# Side-chain replacements in a nanobody designed against a HicA family toxin

The target was a bacterial HicA family toxin of a type II toxin-antitoxin system.

Target sequence: MDGTEFIWRVKRYARKTGQKCRYNPRHGKGSHGRLHLGDRLTTVPRKEIGKGLLAAMLKDLGIDKEEF

Starting nanobody (the binder), numbered sequentially along the chain: DVQLVESGGGLVNPGGSLRLSCAASGRTVSSLVNGWFRQAPGKEREFVVAITSTGFTLDAVSLEGRFTISRDNAKNTVYLQINSLRPEDTAVYYCASADADRIIDPEEEEDYDYWGQGTLVTVSS

The two are predicted to dock like this:
């Protein structure tokens, strides 16, 4: 899963759960962006998201893996 | 370089349906992020719906699922199906595309690299 698909899936999740979701792409060139879901946030890498990193990002956002 | 040409706009009655087309050239639509935006008279352009290169879609929450994006890779064309049309859907509809090799926020106009000239949809009141 890449960063674009991750952001889109979280936005879809936010729609289902009535939460606000905002992507802030940077500070600086080539930087990782931050994705906010309600009061939580995670950093979104520019490259492929492996399963371990994905699990940590979902935990950061409080997303149930089964609902993602 | 990618060129996008929208078509299918016109005058429709409230409650009707319409399908817009976006013919792409230069690159295959399956290698792009594709989206639809609209601009109503006197308003800023707003996000409608988008699709990733892998087929994942996201639509604007305010549109209540009435707008569906799809694509036909054989025709290199992206579609927007608009259902249950309302007078407030009157707008110029724009097709947009971005390279899939970087992070694209679907709602952010600045993330899209290529734009069509738009097609007008008028819903009678």
């Amino acid at each position: 899963m890449d960063g674009t698909e991750f952001i889109w899936r979280v936005k879809r999740y936010a729609r289902k759960t009535g939460q606000k979701c905002r992507y802030n792409p940077r500070h600086g060139k080539g930087s990782h962006g931050r994705l906010h879901l309600g009061d939580r946030l995670t950093t979104v890498p520019r490259k492929e998201i492996g399963k371990g990193l994905l699990a940590a990002m979902l935990k950061d956002l409080g997303i149930d893996k089964e609902e993602f | 370089d990618v060129q996008l040409v929208e078509s299918g706009g016109g005058l429709v009655n409230p409650g009707g349906s319409l399908r817009l087309s976006c013919a792409a050239s230069g690159r295959t639509v399956s290698s792009l992020v594709n989206g639809w935006f609209r601009q109503a008279p006197g308003k800023e352009r707003e996000f409608v719906v988008a699709i990733t290169s892998t087929g994942f879609t996201l639509d604007a929450v305010s549109l209540e699922g009435r707008f569906t994006i799809s694509r036909d890779n054989a025709k290199n064309t992206v579609y927007l199906q608009i259902n249950s049309l309302r007078p407030e859907d009157t707008a110029v509809y724009y097709c947009a595309s971005a390279d899939a090799d970087r992070i694209i926020d679907p709602e952010e106009e600045e993330d899209y690299d290529y734009w069509g000239q738009g097609t007008l949809v008028t819903v009678s009141s």

All structures and binding effects were computed predictions, and none was measured.

1. Ile104Val + Asp105Leu + Glu110Tyr, all in CDR3, gave a predicted gain over the starting nanobody and became the working design. Leu105 gave up the aspartate's salt bridge to target Lys11 but packed on target Ile7 as well as Tyr23, a surface suited to a nonpolar side chain. Val104 kept the backbone hydrogen bonds to target Thr4 and Trp8. Unlike the unengaged glutamate, Tyr110 made a backbone hydrogen bond to target Lys29, and binder Thr54 also gained a hydrogen bond to target Glu5. The trial did not separate these contributions.

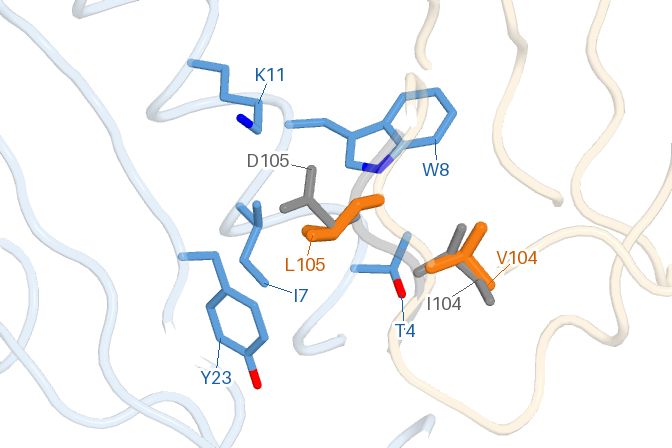
Asp105Leu and Ile104Val near target Thr4, Ile7, Trp8, Lys11 and Tyr23, with old side chains gray, new ones orange and target residues blue. These views use one predicted model apiece and draw its polar contacts as dashes; a bond that most other predictions lack is treated as absent in the text.

2. Predicted binding was improved by Ser53Arg + Leu58Phe + Asp111Tyr, and this variant became the working design. In CDR2, Arg53 formed a salt bridge with target Asp2 where serine had made no lasting contact. Phe58 lay against target Trp8, Lys11 and Arg15, without leucine's contact to Arg12. In CDR3, Tyr111 packed on target Lys29, which aspartate had only grazed. Aromatic rings pair well with long basic side chains, although no single replacement could be credited.

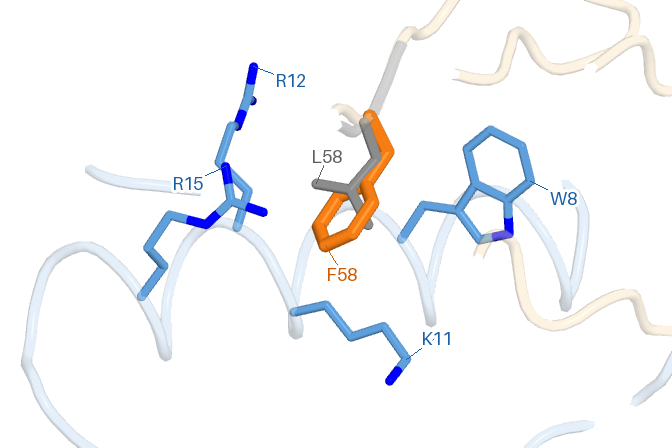
Leu58Phe beside target Trp8, Lys11, Arg12 and Arg15.

3. Val104Ser + Pro106Met + Tyr110Trp produced a large predicted loss and was discarded. The nanobody could not be placed reliably, so its new contacts were unknown. The replacements together disturbed CDR3 positions that had engaged target Thr4, Trp8, Lys11 and Lys29.

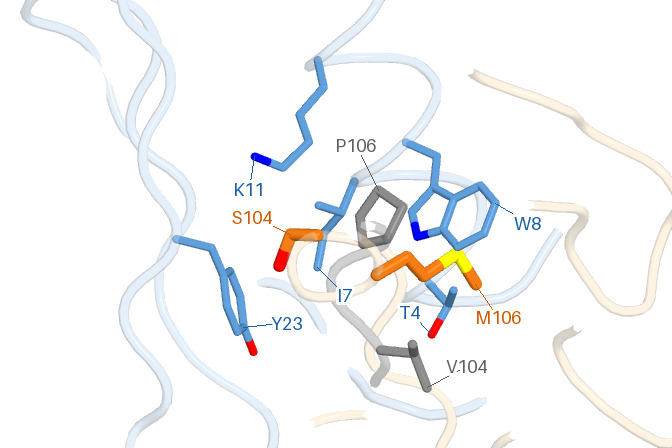
Val104Ser and Pro106Met, overlaid on the working design's pose, near target Thr4, Trp8 and Lys11.

4. With Val33Gly + Thr52Ser + Tyr110Glu, the modelled interaction got much weaker, and the working design was retained. Glycine removed the CDR1 valine's packing on target Trp8. Ser52 still touched Trp8 but lost threonine's contact with target Glu5, and Glu110 did not hold target Lys29. Nearby CDR3 contacts also rearranged. Reduced nonpolar coverage at both sites was a plausible cause.

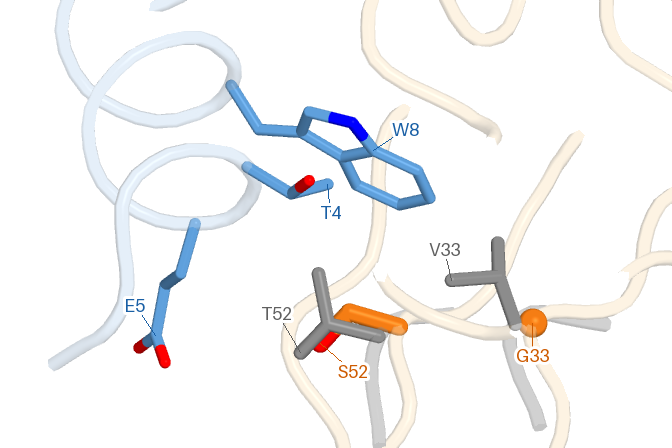
Thr52Ser and Val33Gly near target Thr4, Glu5 and Trp8.

5. Ala50Ile + Phe56Tyr + Glu107Gln was expected to be a far weaker binder and was not kept. No dependable binding geometry emerged. Ala50 and Phe56, both in CDR2, had packed on target Trp8, and Glu107 in CDR3 had formed a salt bridge with target Lys11. Crowding near the tryptophan or removal of the charge could have been responsible.

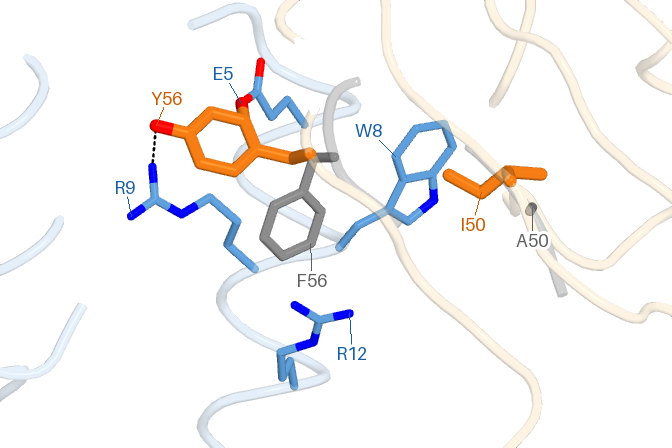
Phe56Tyr and Ala50Ile near target Glu5, Trp8, Arg9 and Arg12.

6. Phe56Arg + Val104Thr + Glu107Asp sharply reduced predicted binding and was dropped. The arrangement of the complex was uncertain. Arginine would have brought positive charge close to target Arg9 and Arg12, and the shorter aspartate might have reached target Lys11 less easily, but neither explanation was tested alone.

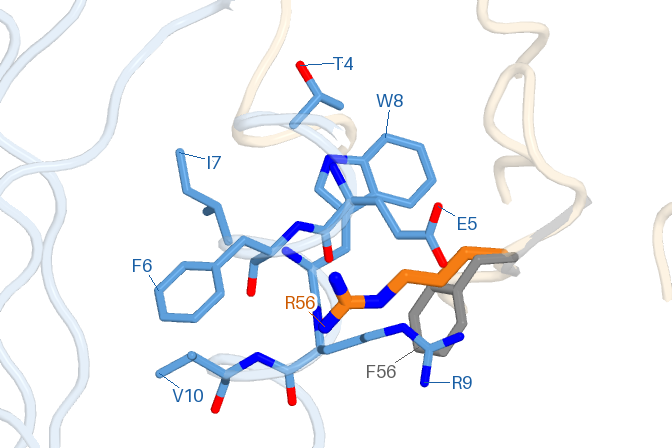
Phe56Arg, overlaid on the working design's pose, near target Glu5, Trp8, Arg9 and Arg12.

7. Pro106Leu alone caused a large predicted loss and was rejected. Proline had rested on target Trp8 and Lys11, whereas the variant had no reliable placement. Since leucine is also nonpolar, the result suggested that proline's compact shape or its restraint of the CDR3 backbone mattered.

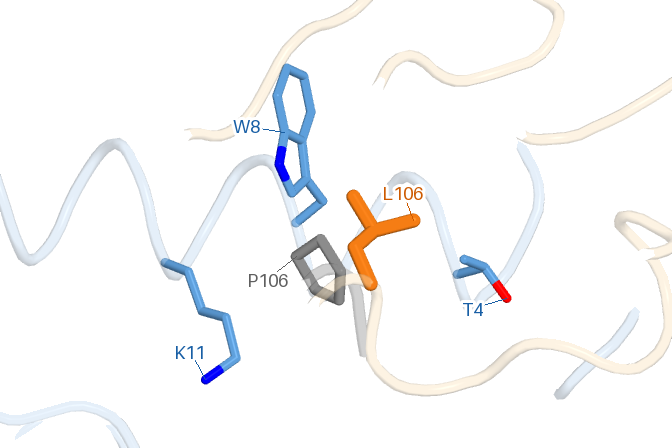
Pro106Leu near target Thr4, Trp8 and Lys11.

8. Glu109Pro left predicted binding essentially unchanged and was not adopted. Neither residue maintained contact with the target, which probably explained why this CDR3 position tolerated such different chemistry.

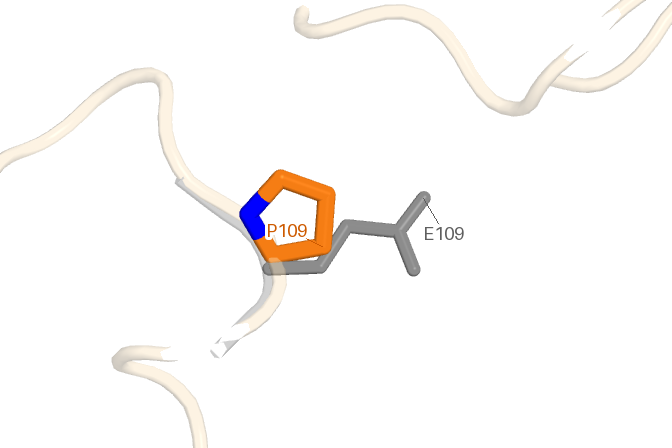
Glu109Pro, with no target residue close enough to be drawn.

9. After Pro106Ser, predicted binding was greatly reduced, and the working design stood. Again, no trustworthy complex was obtained. A small polar residue served no better than leucine, consistent with a need for the proline ring against target Trp8 and Lys11.

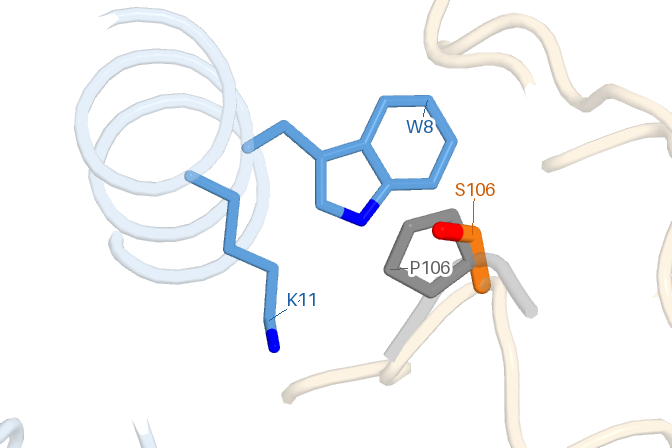
Pro106Ser beside target Trp8 and Lys11.

10. Phe56Asn made the modelled interaction much weaker and was discarded. Phenylalanine had spread across Glu5, Trp8, Arg9 and Arg12 on the target helix, while asparagine offered only a hydrogen bond to Glu5. That polar contact apparently could not substitute for the ring's broad packing.

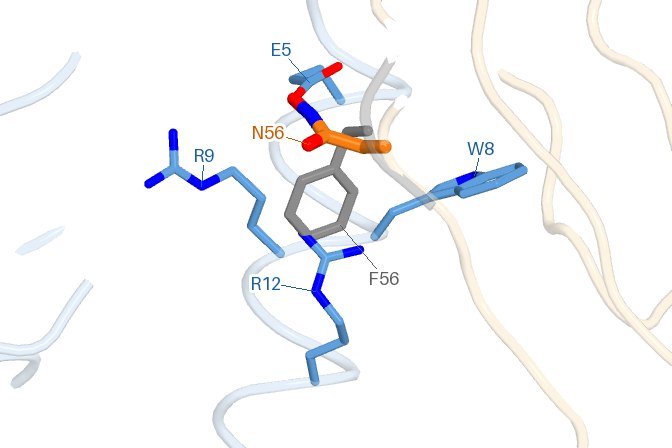
Phe56Asn beside target Glu5, Trp8, Arg9 and Arg12.

11. Arg102Lys + Leu105Tyr + Tyr111Asn resulted in a predicted loss and was not carried forward. Lys102 preserved the backbone hydrogen bond to target Thr4 but lost arginine's packing on target Gly30, and Asn111 no longer engaged target Lys29. Tyr105 kept the contacts with target Ile7 and Tyr23 and added packing and a hydrogen bond with Lys11. Lost coverage of the target loop may have outweighed these additions.

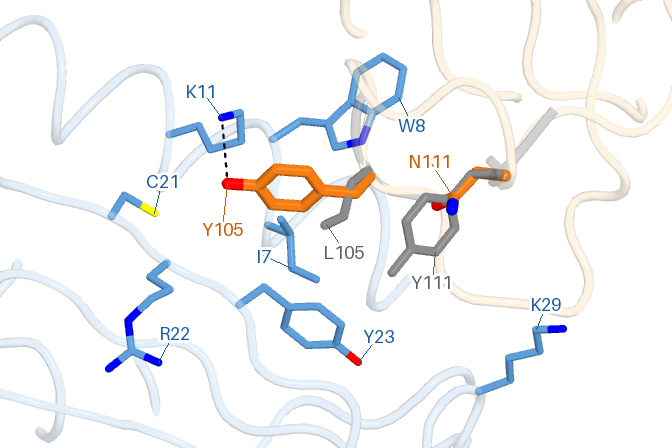
Leu105Tyr and Tyr111Asn near target Ile7, Lys11, Tyr23 and Lys29.

12. Pro106Asn was expected to be a much weaker binder and was set aside. Asparagine still touched target Trp8 and exchanged packing on target Lys11 for a hydrogen bond, while binder Phe58 gained contact with target Arg12. These modest changes poorly explained the size of the loss. As with leucine and serine, a role for proline in shaping the loop seemed likely.

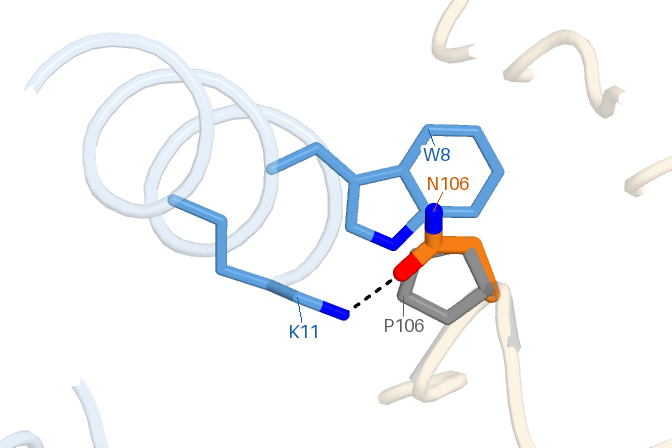
Pro106Asn beside target Trp8 and Lys11.

13. Predicted binding was reduced by Val104Asn, so valine was retained. The backbone hydrogen bond to target Trp8 survived, but the one to target Thr4 did not, and packing on target Lys11 passed from binder Pro106 to Leu105. A branched nonpolar side chain may have helped to position this backbone.

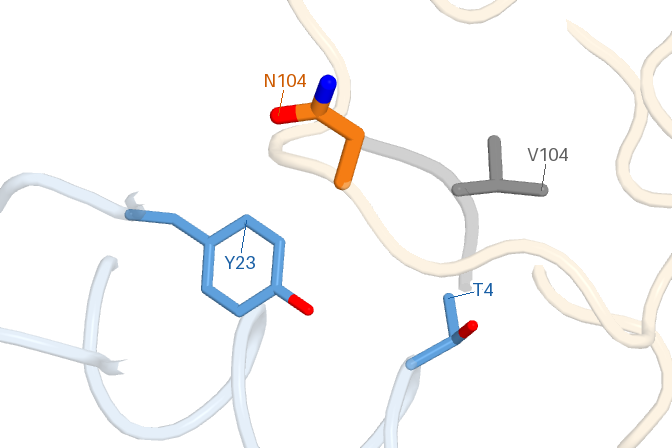
Val104Asn near target Thr4 and Tyr23.

14. Phe56Leu + Asp59Asn + Glu107Val led to a large predicted loss and was rejected. The binding geometry was unresolved. The replacements removed the aromatic ring at position 56 along with the charges that had paired with target Arg15 (Asp59, in CDR2) and Lys11 (Glu107), so their effects could not be separated.

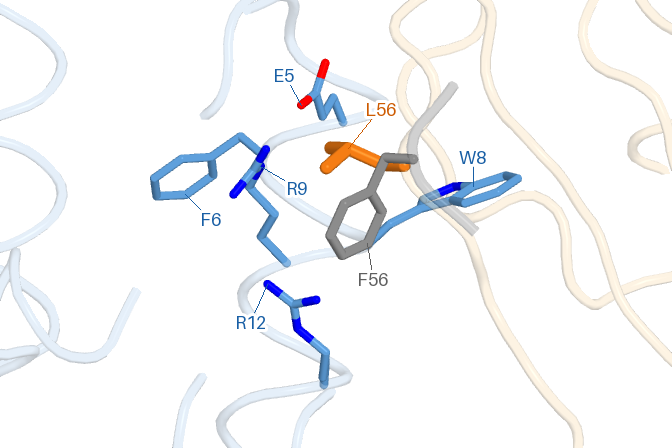
Phe56Leu, overlaid on the working design's pose, near target Glu5, Trp8, Arg9 and Arg12.

15. Ala98Glu gave a predicted gain and entered the working design. Neither residue at this CDR3 position made sustained contact with the target. Elsewhere, binder Arg102 gained a hydrogen bond to the backbone of target Lys29, Ile103 packed on target Ser31, and Phe58 reached target Arg12. The effect was presumably indirect, perhaps through loop shape or attraction to the basic target surface.

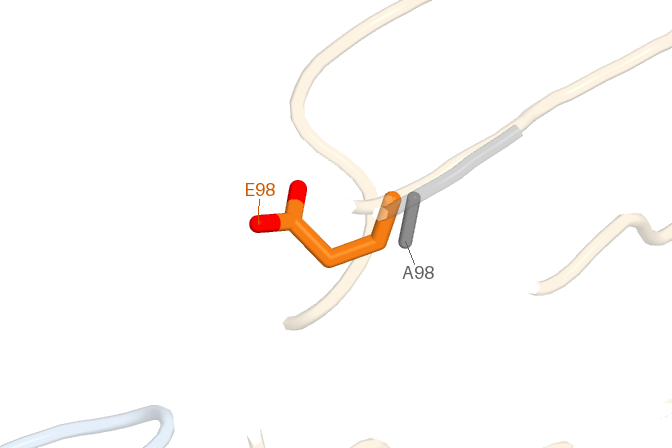
Ala98Glu, with no target residue close enough to be drawn.

16. Tyr110Glu greatly weakened the modelled interaction and was discarded. Despite its complementary charge, glutamate lost both the packing and the backbone hydrogen bond with target Lys29. The nanobody shifted, forming some new contacts but losing those of binder Val33, Thr54 and Asp101 with target Trp8, Glu5 and Arg46, respectively. This isolated reversal suggested that the tyrosine introduced in trial 1 helped to anchor the complex.

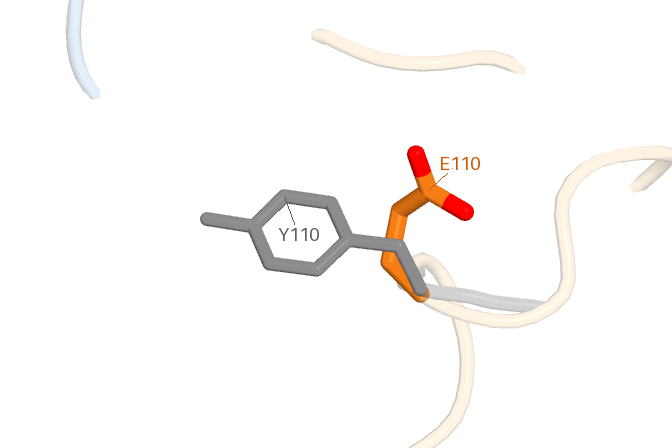
Tyr110Glu, with the previous binder overlaid on the new pose and no target residue close enough to be drawn.

The best design was that of trial 15, carrying Ser53Arg + Leu58Phe + Ala98Glu + Ile104Val + Asp105Leu + Glu110Tyr + Asp111Tyr. Its interface was modelled with confidence, and it was expected to be a much stronger binder than the starting nanobody.

Final sequence: DVQLVESGGGLVNPGGSLRLSCAASGRTVSSLVNGWFRQAPGKEREFVVAITRTGFTFDAVSLEGRFTISRDNAKNTVYLQINSLRPEDTAVYYCASEDADRIVLPEEEYYYDYWGQGTLVTVSS

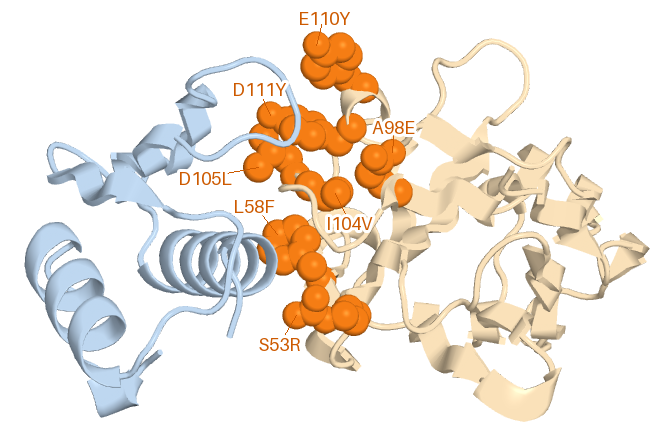
The final complex, with the target pale blue, the binder pale orange and side chains that differ from the start shown as orange spheres.

The predictions favored a binder that enclosed target Trp8 with largely nonpolar side chains from Val33, Ala50, Thr52, Phe56, Phe58 and Pro106, and covered target Ile7 and Tyr23 with Ile103 and Leu105. Single replacements most clearly supported a broad aromatic ring at 56, proline at 106 and tyrosine at 110 against target Lys29. They also favored valine over asparagine at 104, where the backbone bonded to the target helix, and glutamate over alanine at 98. The salt bridges from binder Arg53, Asp59 and Glu107 to target Asp2, Arg15 and Lys11, respectively, and the packing of Tyr111 on Lys29 belonged to the favored interface but were never tested singly. The changes to avoid, according to the predictions, were replacing Pro106 and trading aromatic packing at 56 or 110 for a smaller polar or charged side chain, even one offering a hydrogen bond or an opposite charge.